An antibody Fv at the loops of a thioesterase

The starting design is an antibody Fv that sits against a surface made mostly of loops on a thioesterase from unclassified Gammaproteobacteria. None of the binders described here has been made or assayed, and their structures and binding effects are all computed.

Target sequence: MGDPRTDLQNKIRGAIPISEAMQFSIEELGPLSIMVRAPLAPNVNIHGTGFAGSIYSIAVLAGWGLSMHIMDQLDMNGELVVSRAEIKYRAPVTGSIECRAVVGDAESREFQDNFNDTGKGRLSLTIEVGDAPQAVLSGTFYAVAKS

Starting design: VH: DVQLQESGPSLVKPSQTLSLTCSVTGDPSTITLLSWIRKFPGNRLEYMGYVSYAGYAYYNPSLKSRISITRDTSKNQYYLDLNSVTTEDTATYYCANADWDYWGQGTLVTVSA VL: DIVLTQSPATLSVTPGNSVSLSCRASQSDDLLVHWYQQKSHESPRLLIKYDSKLESGIPSRFRGRGRGTRFRLSINSVETEDFGMYFCQQVSLLPYTFGGGTKLEIK

Co-folded model of the target and the binder:
Amino acid sequence: MGDPRTDLQNKIRGAIPISEAMQFSIEELGPLSIMVRAPLAPNVNIHGTGFAGSIYSIAVLAGWGLSMHIMDQLDMNGELVVSRAEIKYRAPVTGSIECRAVVGDAESREFQDNFNDTGKGRLSLTIEVGDAPQAVLSGTFYAVAKS
Amino acid sequence: DVQLQESGPSLVKPSQTLSLTCSVTGDPSTITLLSWIRKFPGNRLEYMGYVSYAGYAYYNPSLKSRISITRDTSKNQYYLDLNSVTTEDTATYYCANADWDYWGQGTLVTVSA
Amino acid sequence: DIVLTQSPATLSVTPGNSVSLSCRASQSDDLLVHWYQQKSHESPRLLIKYDSKLESGIPSRFRGRGRGTRFRLSINSVETEDFGMYFCQQVSLLPYTFGGGTKLEIK
């Protein structure tokens, strides 16, 4: 029926209105991986390159989206929050803002096990922006069980 | 796909202003900023600065207040003005796009009395 | 300003042999470097983006690598068309800066 990529994208856009203005899209979605893209034009700064706030937000959305996707696959019923994020900007983003994140099998199993055992699961993600990468976000994403 | 071409005088006298144009053809809507670079005799390259499509400019501090980089979006042209030139400004001048994958052919400017 | 020091200044090689060109930055902190080839009377040609990403249309015998303050361009089995000047450029901190170049010439 629905494409999981499109479903996740619509969920984010519906819940987070600013993501519509960024025009982000989920271009690749695997069991433990994601690639998100946004065009430069709506996310451009006065210098003609990627606006740092947009780069951060799209990278966080990639991490959040992948974590949600993992939770859905593992049937984890919880709320997902970002507790900590740090971004390092290494060079200007001069084209589309492309964010990639991957989770290892062991990390995914630990995430699920801790959630089932304690009501909290944690994913520490590295989100790479561009091919260099031109920026790197290190984020901590927590799943907290609903009742 | 874009094409860049520099144009302007090949000879400028000391103390005058060097003025160059970078013309953009092909798909100019993809230019978000345009940089100027020069290559001195002896193969030394110097980044001079850029102007964004919005009109914001950055200038290398080494050029102090002598440099101005502007654009005319209706003509798809970008301009370099370098004031009070000396023989040390003799160089080949290039324009390049934000991604550095498109450069003009370069134009040699000689500063001589 | 970030100073990029390229070595050697001139590298003589017989076609078919492999070479490695060096670019060293005066300070670190996640610098990213582009590499260019420039032949006589031509504009710079982008070869490698962001330390190691091969530009479209560039032969795979060109490879880039960077770590810390040290950046290298390798050419596996040099061809006669490869002779010319090679420049590194840091694209991280304004003003962007270029190395002094390495001339690759026939031995």

Binder residues carry HC or LC for the heavy or light chain, and unprefixed residues belong to the target. Numbering runs sequentially along each chain rather than by an antibody scheme.

The heavy chain holds the target loop around His47. HC Tyr50 hydrogen-bonds to that histidine, HC Tyr56 lies against it and Ile46, and HC Ser52 and HC Thr32 bond to the backbone of Ile46 and Gly48, respectively. HC Ala98 touches Thr94, to which HC Asp99 makes a hydrogen bond. In the light chain, LC Asp30 forms a salt bridge with Lys88, LC Leu32 rests on Arg90 and Ala132, and LC Ser92 bonds to the Arg90 backbone. LC Tyr50 meets Ala132 and Gln134, and LC Lys53 meets Asp131. This design is the first running best.

Trial 1 combines HC T32N with LC D30W, and predicted affinity falls. The threonine that bonds to Gly48 is replaced, and tryptophan cannot reproduce the aspartate's charge pairing with Lys88. Either change could be costly, but the variant cannot be placed reliably, so its contacts are unknown.

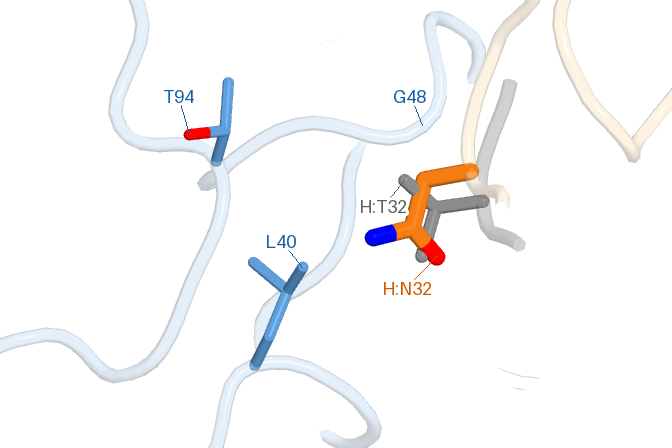
HC T32N, with the old side chain in gray, the new one in orange and target residues Leu40, Gly48 and Thr94 in blue. Only one of the repeated predictions is pictured each time, with dashes for its possible hydrogen bonds; the text goes by what most predictions agree on, which may be fewer bonds.

With HC S52R and LC S92I in trial 2, predicted affinity falls steeply. Both serines hydrogen-bond to target backbone, at Ile46 and Arg90, and such close approaches may leave little room for larger side chains. The variant's pose is too uncertain to confirm this.

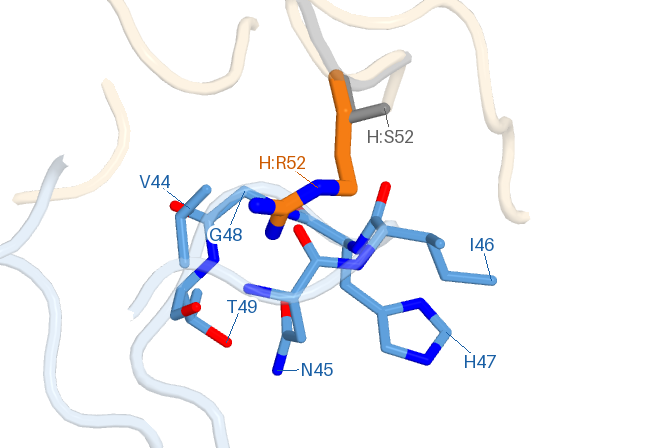
HC S52R, with the variant laid onto the earlier design's pose, beside target residues Val44 through Thr49.

Trial 3 pairs HC T32I with LC Y50N and brings a large fall in predicted affinity. Isoleucine keeps threonine's branched shape without its hydroxyl, while asparagine lacks the ring that LC Tyr50 lays against Ala132 and Gln134. Both chains may lose their hold, though no dependable structure shows how.

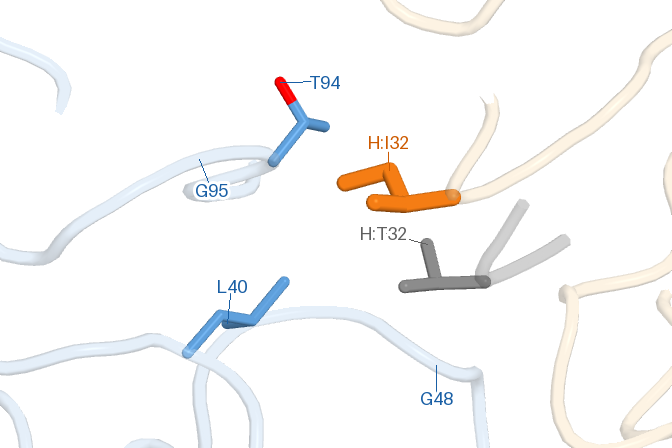
HC T32I near target residues Leu40, Gly48, Thr94 and Gly95.

Trial 4 makes the single mutation HC A98P. Predicted affinity rises, and the variant becomes the running best. This position in the third heavy-chain binding loop touches Thr94 both before and after, so no new partner explains the gain. Proline may fill the space better or stiffen the loop in a suitable shape.

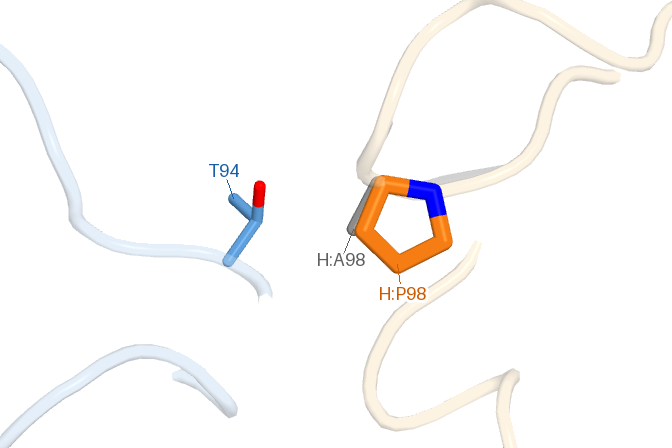
HC A98P beside target Thr94.

In trial 5 the mutation is LC L32Y, and predicted affinity falls. The tyrosine reaches further than leucine, adding contact with Ala91 and Pro133 and hydrogen bonds to Arg90 and the backbone of Ala132 and Pro133. However, LC Asp30 loses a salt bridge to Arg90 that is present in the running best. That charge pair may be worth more than the additions, so a busier interface need not be a better one.

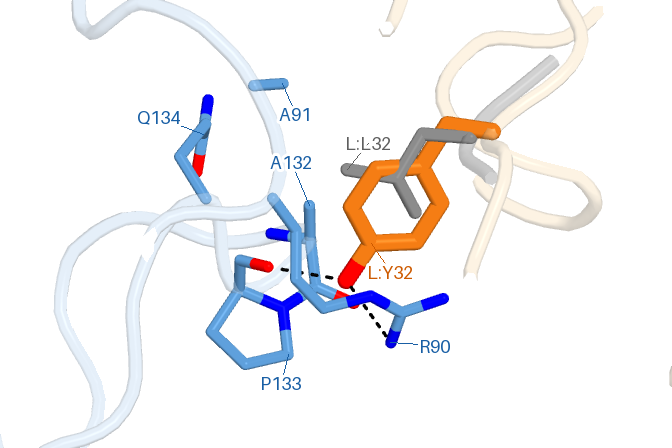
LC L32Y among target residues Arg90, Ala91, Ala132, Pro133 and Gln134.

HC T32N returns in trial 6, now with LC L94M, and predicted affinity drops. The asparagine touches Leu40 and Gly48 but lacks threonine's hydrogen bond to the Gly48 backbone. LC position 94 has no lasting contact with the target in either form, which makes the missing bond the likelier cause without isolating it.

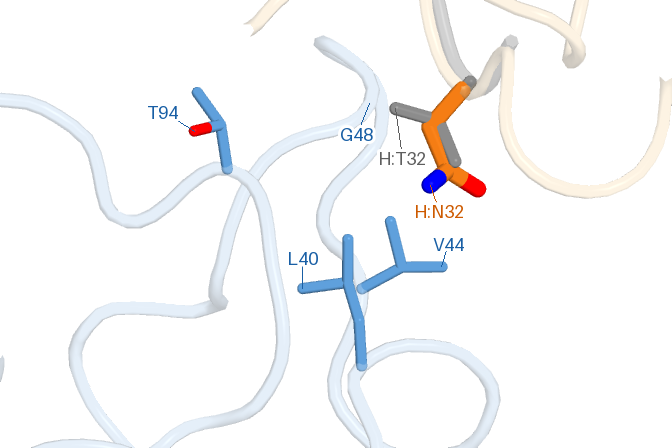
HC T32N with target residues Leu40, Val44, Gly48 and Thr94.

Trial 7 introduces HC L33N and LC P95Q. Predicted affinity rises, and both join HC Pro98 in the running best. At HC position 33, leucine's contact with Gly48 gives way to a hydrogen bond to the His47 backbone, while LC position 95 makes no steady contact before or after. HC Thr32 also gains Leu40, and LC Leu32 loses Ala132. The new bond may help, but so may an indirect effect of removing the light-chain proline.

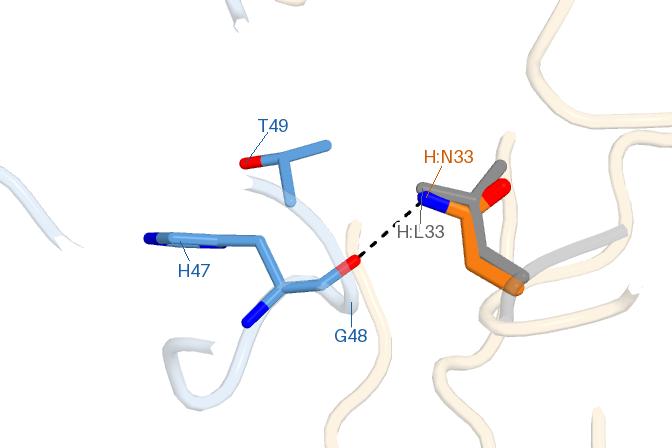
HC L33N beside target residues His47, Gly48 and Thr49.

For HC T32D with HC D99T, in trial 8, predicted affinity falls. HC Asp32 only grazes Leu40 and Thr94, with no bond to Gly48, and HC Thr99 does not keep the hydrogen bond to Thr94. Giving up these polar links with little in return probably accounts for the result.

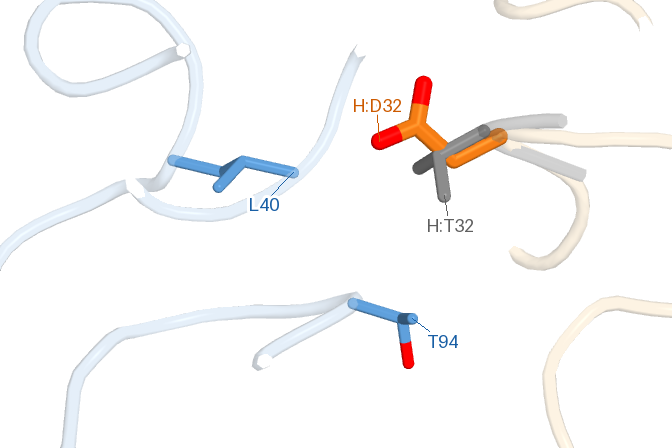
HC T32D, with the old binder laid onto the new pose, near target residues Leu40 and Thr94.

Trial 9 tests LC S92I alone, and predicted affinity falls sharply. Isoleucine leans on Ala91 in place of serine's bond to the Arg90 backbone, and new heavy-chain contacts with Val44 and Thr94 do not compensate. A backbone group covered without a bonding partner is generally costly, which may be the penalty here. This mutation could also explain much of trial 2.

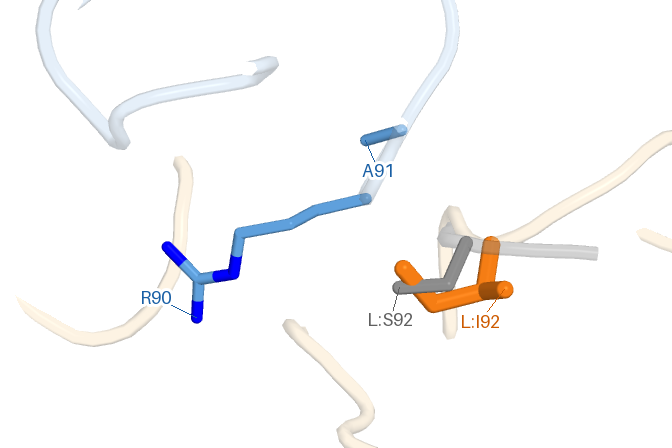
LC S92I beside target residues Arg90 and Ala91.

In trial 10, HC N33F comes with HC D99A. Predicted affinity rises, and the running best takes up both. Phenylalanine gives up the bond to the His47 backbone and spreads across Gly48, Thr49 and Thr94, while alanine loses the bond to Thr94 and merely brushes it. A ring spanning neighboring target loops plausibly outweighs those bonds. Removing an aspartate may also lower the cost of shedding water, and the two effects cannot be separated.

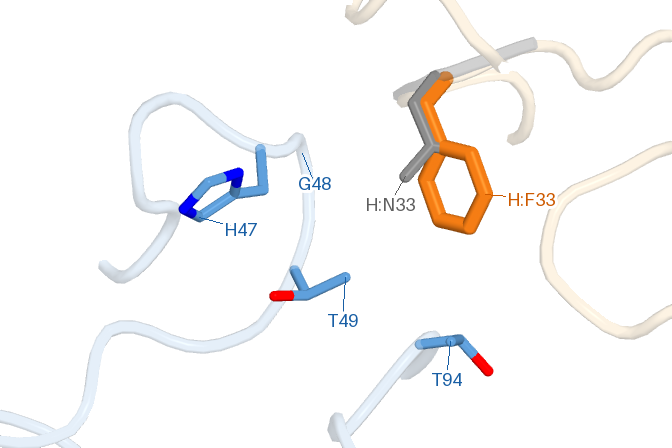
HC N33F with target residues His47, Gly48, Thr49 and Thr94.

Trial 11 joins HC Y56L to LC S92M, and the fall in predicted affinity is large. Leucine still meets Ile46 and His47, but HC Tyr50 no longer lies against His47, even as HC Tyr53 gains Val44 and Gly48. Methionine only skims Arg90 and Pro92, without serine's backbone bond. This agrees with the earlier replacements of LC Ser92, although the leucine may share the cost.

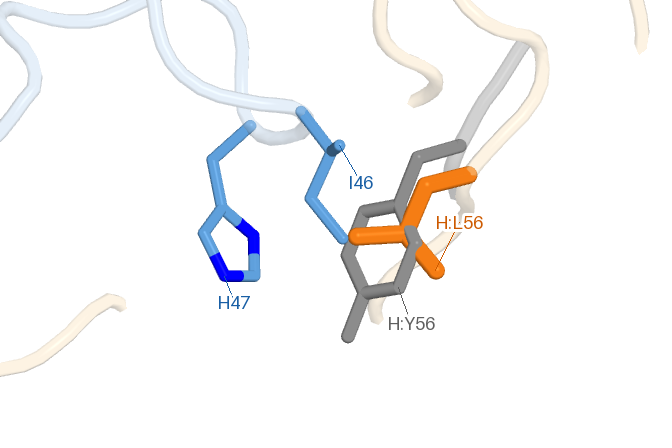
HC Y56L beside target residues Ile46 and His47.

Trial 12 changes the second light-chain binding loop with LC Y50S and LC K53G. Predicted affinity falls a long way. Serine keeps contact with Ala132 but loses both the packing and the hydrogen bond at Gln134, and glycine gives up Asp131. LC Leu32 picks up Ala91 and Ala132, apparently too little to replace the reach of the longer side chains.

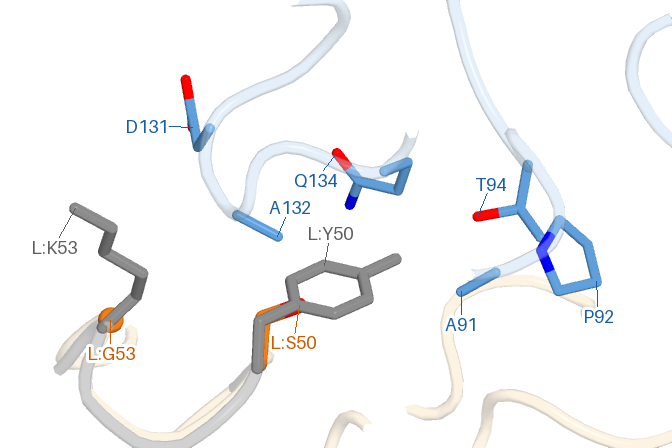
LC Y50S and LC K53G with target residues including Asp131, Ala132 and Gln134.

When trial 13 applies HC T32L and HC Y56N, predicted affinity drops steeply. Leucine retains Leu40 but neither touches nor bonds to Gly48, and asparagine retains Ile46 but loses His47. Both mutations withdraw from the same target loop, so their costs may add together.

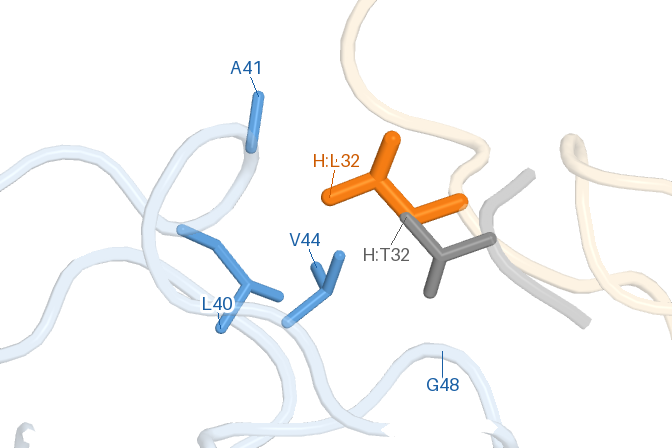
HC T32L near target residues Leu40, Ala41, Val44 and Gly48.

HC Y56S stands alone in trial 14, where predicted affinity falls. Serine touches Ile46 but not His47, and HC Thr32 slips away from Leu40. The tyrosine ring seems useful for its breadth, covering an aliphatic side chain and a histidine at once.

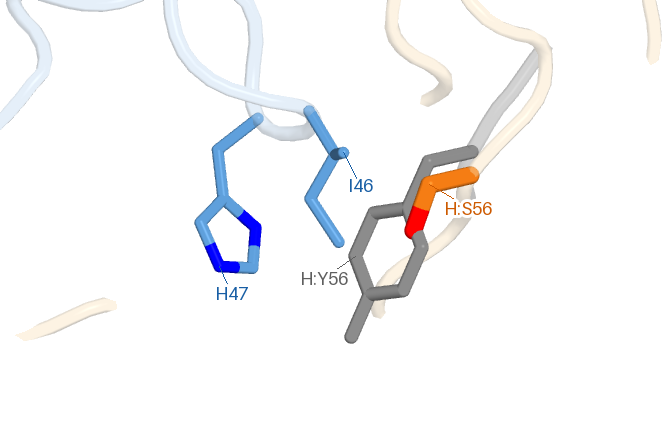
HC Y56S beside target residues Ile46 and His47.

Trial 15 makes HC P98S, and predicted affinity falls. Serine scarcely reaches Thr94, and HC Phe33 loses its contact with Gly48. Together with trial 4, this suggests that proline both fits against Thr94 and helps hold nearby binder residues in place.

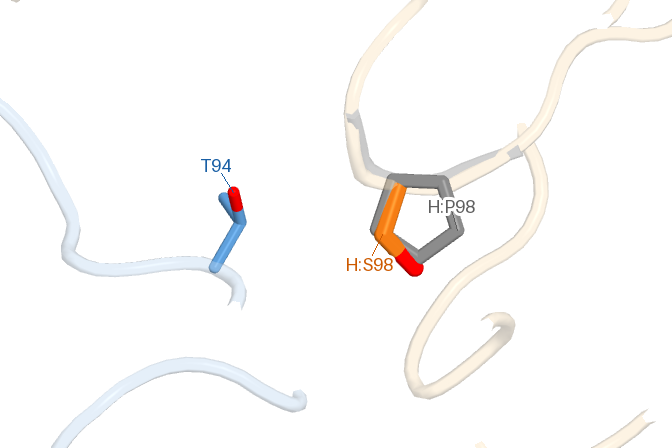
HC P98S next to target Thr94.

The best design overall is the one from trial 10, which differs from the start by HC L33F, HC A98P, HC D99A and LC P95Q. Its predicted affinity is far above that of the starting design, and its interface is modelled with confidence.

Final design: VH: DVQLQESGPSLVKPSQTLSLTCSVTGDPSTITFLSWIRKFPGNRLEYMGYVSYAGYAYYNPSLKSRISITRDTSKNQYYLDLNSVTTEDTATYYCANPAWDYWGQGTLVTVSA VL: DIVLTQSPATLSVTPGNSVSLSCRASQSDDLLVHWYQQKSHESPRLLIKYDSKLESGIPSRFRGRGRGTRFRLSINSVETEDFGMYFCQQVSLLQYTFGGGTKLEIK

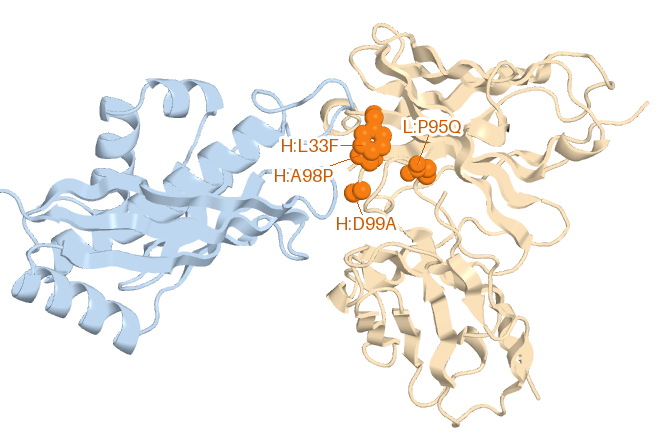
The whole final complex, with the target in pale blue, the binder in pale orange and side chains that differ from the start as orange spheres.

Against this target, the predictions favor small hydroxyl residues where the binder meets backbone, and rings where it covers a broader surface. Serine at LC 92, bonded to the Arg90 backbone, is the clearest case of the first kind. Threonine at HC 32 and serine at HC 52 appear to do similar work at Gly48 and Ile46, although each is changed only alongside another mutation. The favored rings are tyrosine at HC 56 over Ile46 and His47, proline at HC 98 against Thr94 and, on evidence from paired mutations, phenylalanine at HC 33 and tyrosine at LC 50. HC Tyr50 bonds to His47 but is never varied.

The predictions also favor keeping LC Asp30 paired with Lys88 and Arg90, with leucine rather than tyrosine nearby at LC 32, whereas the aspartate at HC 99 is dispensable in the company of HC Phe33. They disfavor bulky replacements for the backbone-binding residues, shortening the contact tyrosines, and adding contacts at the expense of an existing salt bridge.